Tuning an antibody against acylphosphatase

Our target is acylphosphatase, a small enzyme that hydrolyzes acyl phosphates. The site we are looking at is formed mainly by two helices, with a neighboring strand at its edge. Our binder is an antibody Fv, a heavy and a light variable domain.

Here is the target: MIRTHVTVHGLVQAVGFRYYARAEAQRLGVSGWIRNRVDGAVEAEIEGDEAAVDAMLGWLDEGPPGANVTSISTTEVPPTGERGFHVTG

And here is the starting binder: VH: QVQLQQSGPELVKPGASVKISCKASGYTFTDNPMNWVKQRPGQGLEWIGRIDPSDGETNYSEKFKGKATLTADKSSSTAYMHLSSLTSVDSAVYFCARPKLGDLRRGAFQYWGQGTSVTVSS VL: DILLTQSPAILSVSPGERVSLSCRASQSVYMALHWYQQRTNGSPRPLIKYASIPISGIPSRFSGSGSGTDFTLNINSVESEDIADYFCQQTYELPITFGAGTKLELK

A model of the two together, with the target as the first chain:
Amino acid sequence: MIRTHVTVHGLVQAVGFRYYARAEAQRLGVSGWIRNRVDGAVEAEIEGDEAAVDAMLGWLDEGPPGANVTSISTTEVPPTGERGFHVTG
Amino acid sequence: QVQLQQSGPELVKPGASVKISCKASGYTFTDNPMNWVKQRPGQGLEWIGRIDPSDGETNYSEKFKGKATLTADKSSSTAYMHLSSLTSVDSAVYFCARPKLGDLRRGAFQYWGQGTSVTVSS
Amino acid sequence: DILLTQSPAILSVSPGERVSLSCRASQSVYMALHWYQQRTNGSPRPLIKYASIPISGIPSRFSGSGSGTDFTLNINSVESEDIADYFCQQTYELPITFGAGTKLELK
């Protein structure tokens, strides 16, 4: 189990990003949360098996149709045992 | 724009060595491992190995240990592959390739060089 | 080493047909399976990563599915520009390995 803090930059708000991300997280079995930031970025924490987190990071780096991800920042953080994937803001 | 520019074609005799370069631009060179892939004419792809430019750590396919040596020069943002003791089975196109930033460990190779043809004439 | 077996080796199609290309792994690679297109004399072009995630800029007619050992690349309606070799790749464990490919050709 690993947990990663992620910030996604680009044209990433108002394109359904958070809701597509929740669907993908559910498909991959990844837990955590995702929110829009006031500076226009999308921020998330994702937790799961290393292979699942790697796949989720791969998805976040592409984004849904209509998004334009220009960069992604990641930092490893301690796992919390969070269950489910939540849209929190 | 990420670009991987490889050195030009090599025509060499059996027993010789070659050094292929792969110059990276459009990203921070030390942020991604560089992979090398072999493709013989009319055949599939073989992974040779990879190098992490930040610390020089390498991983090789067992088949290529002793054949290929991978290095990286941070100051020129260039990865190199040295192939030794060439024989006809080493005639191939060689690619450098890397994943996208978010896909470091298990990512697809999203960026590829144009390939370097090596021909070993007997 | 994880063996990737692609079938069929050659697939002959007409434009507009829906096709499915198979890749089977000798052991589970979970979702770490990727698809590439390679045209004659070209570099591999990534299409789908992690079994089902389309690469930005890839035509929507391409899609991928599967997990574990059985994976499929679908082309919903083949166009003449899709004539190429298609390879699968696993990155779950070293050494990274590729399938031998499926050649897609016109009837």

Binder residues carry the prefix H: for the heavy chain or L: for the light chain, and target residues have no prefix. Numbering runs sequentially along each chain and follows no antibody scheme. Every structure here is computed rather than measured, and every effect on binding is a prediction from the modelled interface.

One target helix presents E24, R27 and L28. The other runs from E50 to E62 and mixes acidic side chains with small and nonpolar ones, while the strand offers I72. The antibody meets this surface mostly through CDR-H3 and CDR-L2. In each round we make a swap or two in the template, meaning the best design so far, and compare the result with it.

Round 1. We swap R to F at position H:106, in CDR-H3. The arginine forms salt bridges with E50 and D54 and rests against A51. The swap appears to improve binding greatly, and this design becomes the template. The phenylalanine lies across E50, A51 and D54, with a backbone hydrogen bond to D54. H:R105 gains a backbone hydrogen bond to D54 as well, and L:M31 reaches A52, though H:Q110 lets go of E62. Exposed salt bridges compete with water, so a broad ring covering this stretch of helix may be worth more than the charge it replaces.

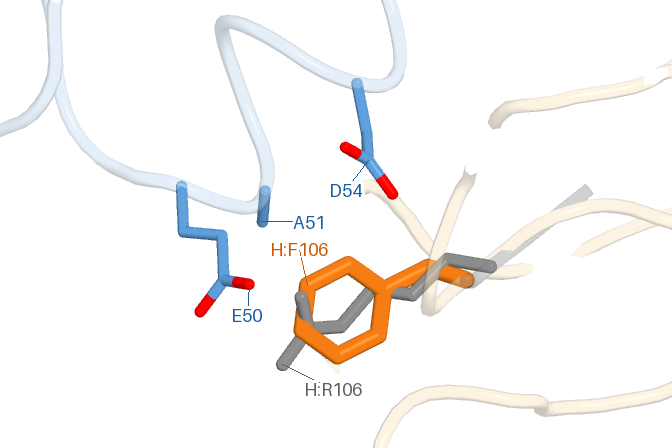
R to F at position H:106 beside target E50, A51 and D54, with the old side chain in gray, the new one in orange and the target's residues in blue. Only one of the repeated predictions is pictured each time, with dashes for its possible hydrogen bonds; the text follows the consensus of the predictions, so the two can differ.

Round 2. We swap T to G at position L:91, in CDR-L3, where the threonine has no lasting contact with the target. According to the structural model, this decreases binding, so we keep the template. Glycine makes no contact either, but its surroundings change. H:F106 loses E50, A51 and its hydrogen bond to D54, while L:Y30 picks up L28 and A51 and H:K100 pairs with E62. The threonine may support the neighboring loops in a way that flexible glycine cannot.

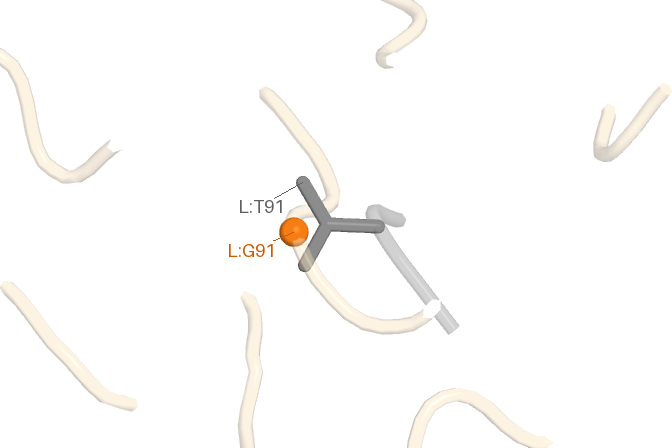
T to G at position L:91, with no target residue near enough to draw.

Round 3. We make two swaps: G to P at position H:102, in CDR-H3, and M to Y at position L:31, in CDR-L1. The glycine makes no regular contact, and the methionine touches L28, A51 and A52. When you put both into the binder, predicted affinity rises, and both enter the template. The tyrosine keeps L28, gives up the alanines and hydrogen bonds to the backbone of R27. The proline stays off the target but could stiffen its loop. Either might explain the gain, and we cannot divide the credit.

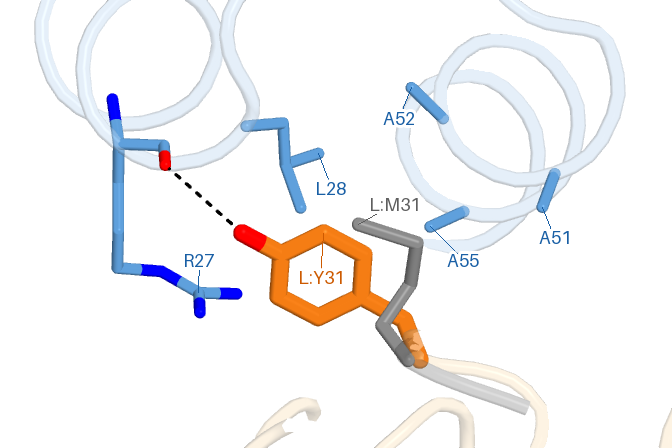
M to Y at position L:31, with target R27, L28, A51, A52 and A55.

Round 4. We swap I to H at position L:55, in CDR-L2, where the isoleucine only grazes E62. Relative to the template, this makes a poorer predicted binder, and we drop it. Histidine grazes E62 in the same way, so the contacts do not explain the loss.

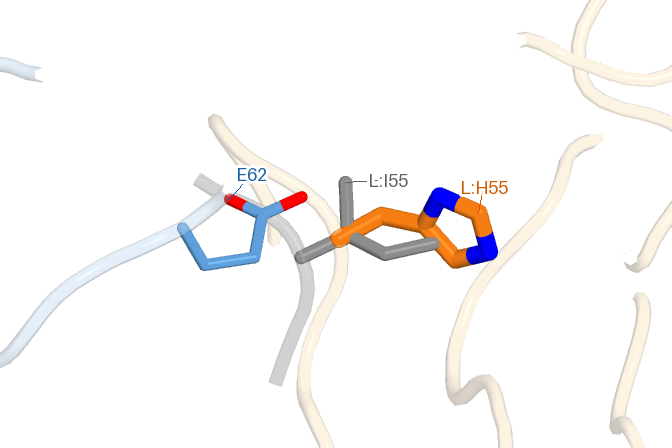
I to H at position L:55, next to target E62.

Round 5. We swap F to V at position H:106 and S to A at position L:56, in CDR-L2. The phenylalanine covers E50, A51 and D54, and the serine hydrogen bonds to E62 through both its side chain and its backbone. The pair is predicted to be unfavorable for binding, and the template stands. Valine falls out of contact with the target, and alanine keeps only the backbone bond. Nearby, H:L104 loses D54 and L57, H:L101 moves from I72 to L57, and L:Y30 gains L28 and A51. Both swaps remove contacts, so either could be responsible.

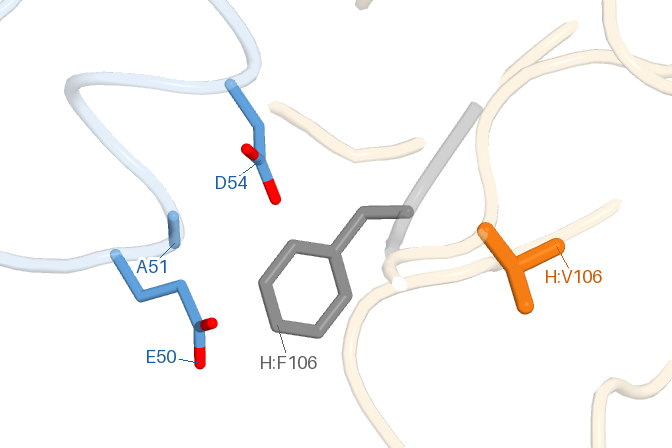
F to V at position H:106, with target E50, A51 and D54.

Round 6. We swap P to H at position L:54, in CDR-L2, where the proline just brushes E62. With this swap, the binder is expected to hold the target about as tightly as the template does, and we keep the proline. Histidine is equally marginal at E62, which suggests that this side chain contributes little to the interface.

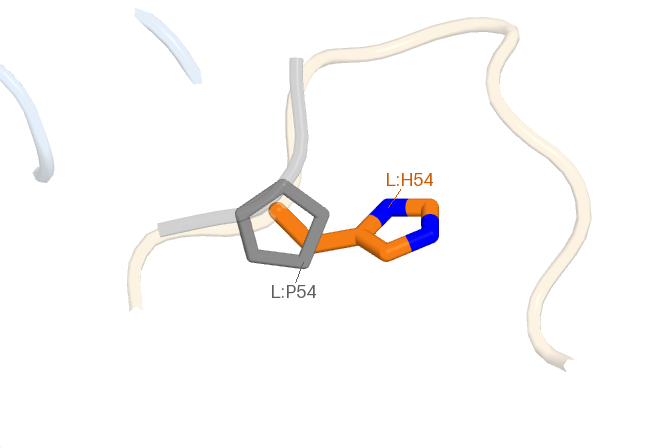
P to H at position L:54, with no target residue within drawing distance.

Round 7. We swap R to S at position H:105, in CDR-H3, and S to A at position L:52, in CDR-L2. The arginine has a salt bridge with E50 and a backbone hydrogen bond to D54, while the serine hydrogen bonds to R27. Together the swaps appear to impair binding, and neither is kept. H:S105 retains the backbone bond but cannot form the salt bridge, and L:A52 hardly meets R27. We lose a polar link to each helix, and cannot say which loss costs more.

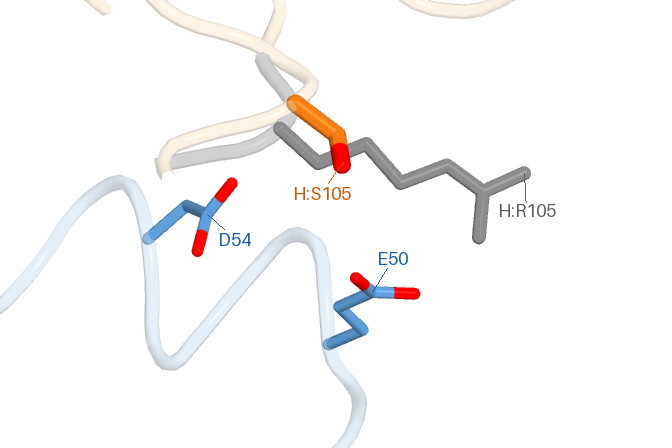
R to S at position H:105, with target E50 and D54.

Round 8. We swap F to L at position H:106 and S to D at position L:52. Again we start from a ring over E50, A51 and D54 and a hydroxyl bonded to R27. According to the structural model, binding decreases sharply, so the template stays. Leucine keeps A51, D54 and the backbone bond but misses E50, and L:Y50 gains a hydrogen bond to the backbone of D54. The aspartate forms a salt bridge with R27, yet it also sits close to E24. Repulsion there may outweigh the new pairing, though this round alone cannot separate the two swaps.

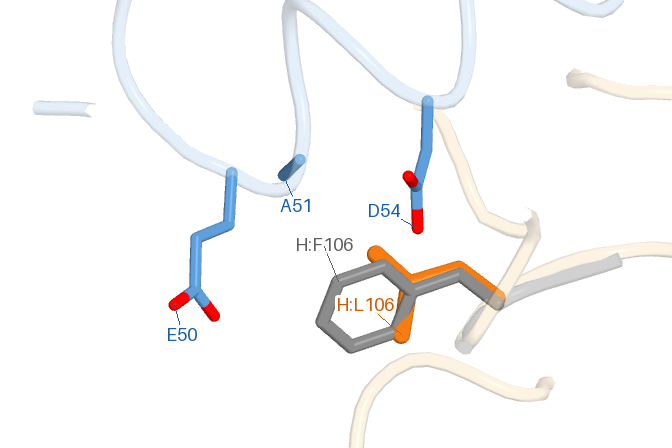
F to L at position H:106, with target E50, A51 and D54.

Round 9. We swap R to Q at position H:105, where the arginine pairs with E50 and its backbone bonds to D54. When you put glutamine here, modelled affinity falls, and we keep the arginine. As with serine, the backbone bond survives and the salt bridge disappears. This time the swap stands alone, which suggests that the positive charge facing E50 matters.

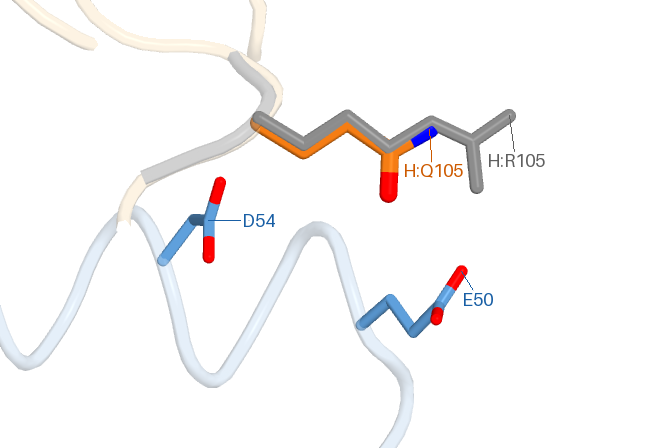
R to Q at position H:105, with target E50 and D54.

Round 10. We swap F to E at position H:106, replacing the ring that spans E50, A51 and D54. Relative to the template, this gives a weaker predicted binder, and we set it aside. The glutamate only skims D54. As in round 5, H:L104 loses D54 and L57, and H:L101 trades I72 for L57. New contacts from H:R105 to L57 and from L:Y30 to L28 evidently do not compensate. An acid is probably a poor match for this acidic patch, and it lacks the ring's flat face.

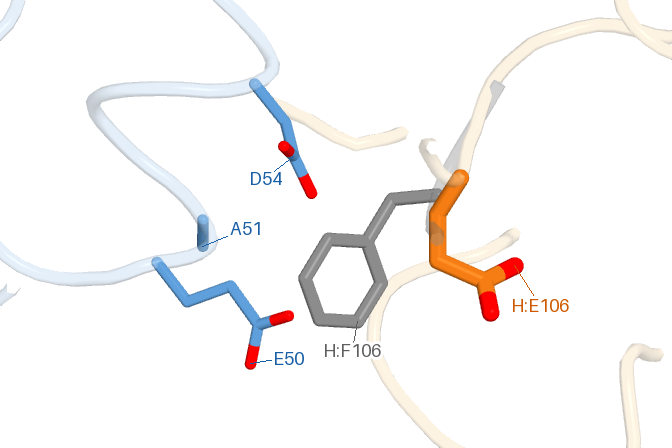
F to E at position H:106, with target E50, A51 and D54.

Round 11. We swap Y to L at position L:50, in CDR-L2, where the tyrosine lies against D54, A55 and G58. The swap is predicted to be highly unfavorable for binding, and we keep the tyrosine. The complex no longer settles into a reliable arrangement, so we cannot describe new contacts. Alanine and glycine leave a shallow, open surface on a helix, which a flat ring plausibly covers better than a branched side chain.

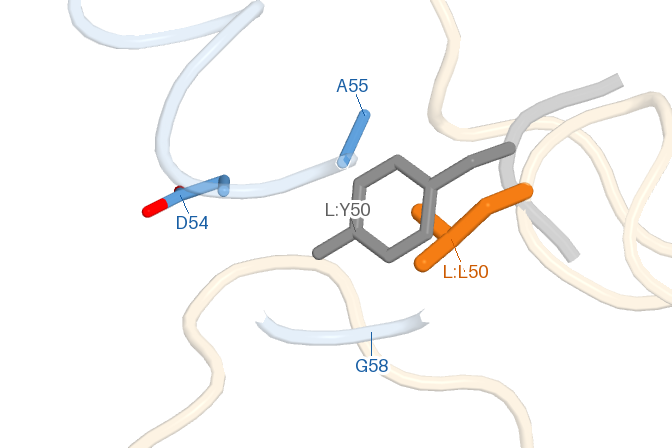
Y to L at position L:50, with target D54, A55 and G58.

Round 12. We swap F to L at position H:106, now by itself, again replacing the ring over E50, A51 and D54. This binder is expected to hold the target more loosely, and the template is unchanged. Leucine touches A51 and D54 but lacks both the E50 contact and the backbone hydrogen bond. So being nonpolar seems insufficient without the ring's reach. The drop is milder than in round 8, implying that the aspartate at L:52 added a penalty there.

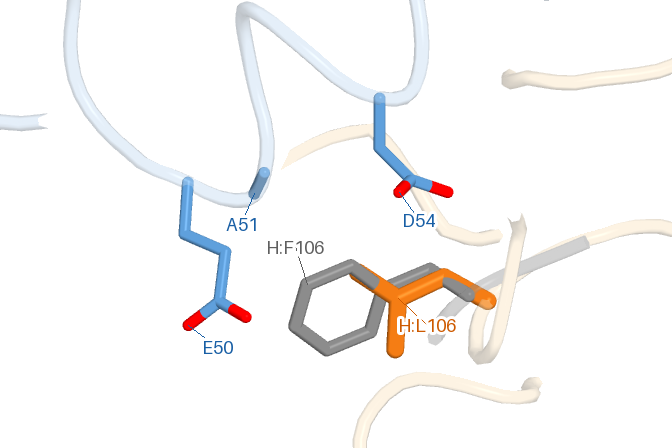
F to L at position H:106 as a lone swap, with target E50, A51 and D54.

Round 13. We swap Y to W at position L:50, where the tyrosine meets D54, A55 and G58. This appears to impair binding severely, so tyrosine stays. Tryptophan keeps D54 and A55 but loses G58. H:F106 comes off E50 and A51, and H:R105 loses its bond to D54, although H:L101 gains L57 and L:Y30 gains L28 and A51. The larger ring probably unseats CDR-H3. Taken with the leucine result, this points to a need for tyrosine's particular size and shape.

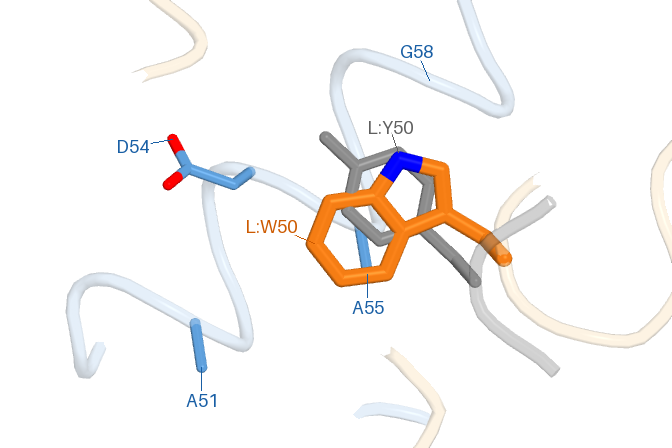
Y to W at position L:50, with target A51, D54, A55 and G58.

Round 14. We swap P to T at position L:54, where the proline makes only glancing contact with E62. According to the structural model, binding is essentially unaffected, and we stay with the template. Threonine is just as peripheral, and the one new contact is between H:L101 and L57. As with histidine, the position seems tolerant, probably because it lies at the rim.

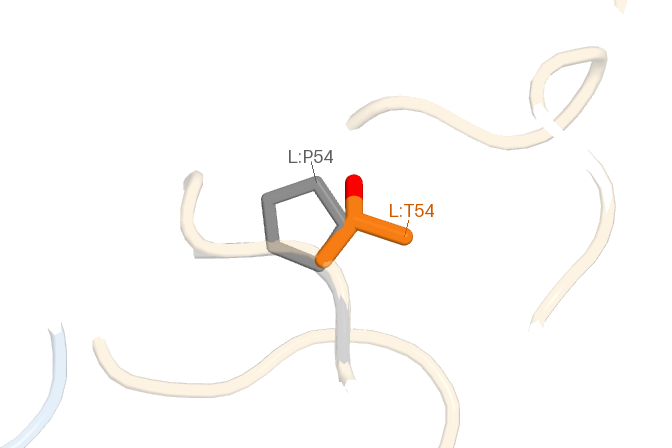
P to T at position L:54, with no target residue close enough to show.

Round 15. We swap L to I at position H:104, in CDR-H3, where the leucine rests against D54 and L57. When you put isoleucine here, predicted affinity rises substantially, and this becomes the template. Isoleucine touches only D54, while H:L101 takes up L57. L:Y30 gains A51 and a hydrogen bond to the backbone of L28, and L:Y50 loses G58. Branching closer to the backbone may seat the loop better. However, similar gains at H:L101 and L:Y30 appear in designs that fare worse, so the contacts alone do not explain the improvement.

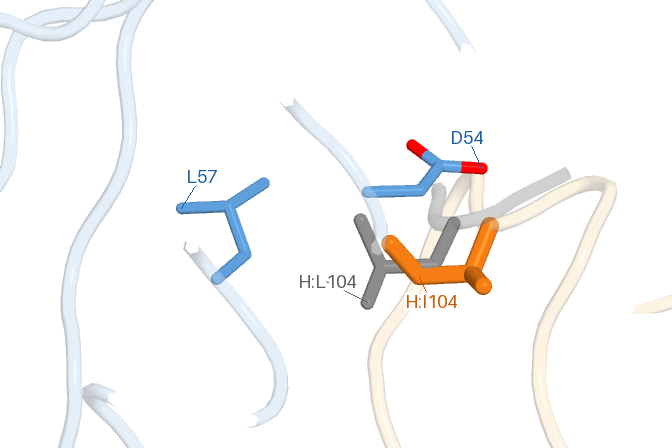
L to I at position H:104, with target D54 and L57.

That last design is our best overall. It carries H:P102, H:I104, H:F106 and L:Y31, has a confidently modelled interface, and is predicted to bind far better than the starting antibody.

Here is its sequence: VH: QVQLQQSGPELVKPGASVKISCKASGYTFTDNPMNWVKQRPGQGLEWIGRIDPSDGETNYSEKFKGKATLTADKSSSTAYMHLSSLTSVDSAVYFCARPKLPDIRFGAFQYWGQGTSVTVSS VL: DILLTQSPAILSVSPGERVSLSCRASQSVYYALHWYQQRTNGSPRPLIKYASIPISGIPSRFSGSGSGTDFTLNINSVESEDIADYFCQQTYELPITFGAGTKLELK

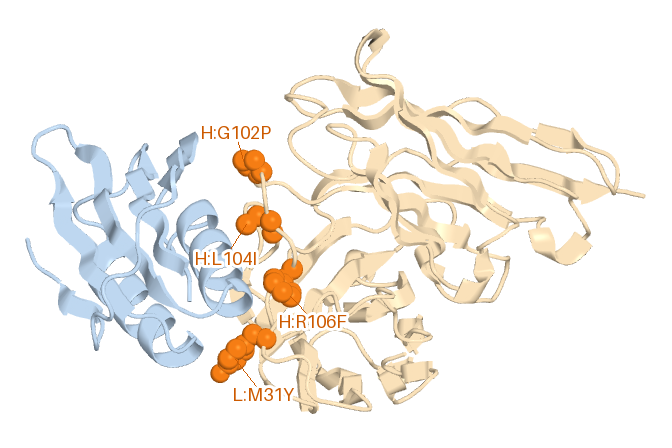
The whole final complex, with the target in pale blue, the binder in pale orange and the side chains that differ from the start as orange spheres.

So what does this target want? Along the acidic helix, the predictions favor well-fitted aromatic rings: phenylalanine at H:106 over E50, A51 and D54, and tyrosine at L:50 over D54 and A55. Beside them they favor arginine at H:105 to pair with E50, and isoleucine over leucine at H:104. Proline at H:102 and tyrosine at L:31 are supported only as a pair.

Around that core, the model has the hydroxyls of L:S52 and L:S56 bonding to R27 and E62, though neither is tested alone. It also places H:K100 at D61, L:K49 at E62, H:L101 against L57 and I72, and L:I53 against W59, none of which we vary.

The predictions argue against smaller or charged replacements for H:F106, losing the charge at H:105, leucine or tryptophan at L:50, and an acid at L:52 near E24. They also disfavor glycine at L:91 and histidine at L:55, even though those positions make little or no contact, while L:54 appears to leave us some freedom.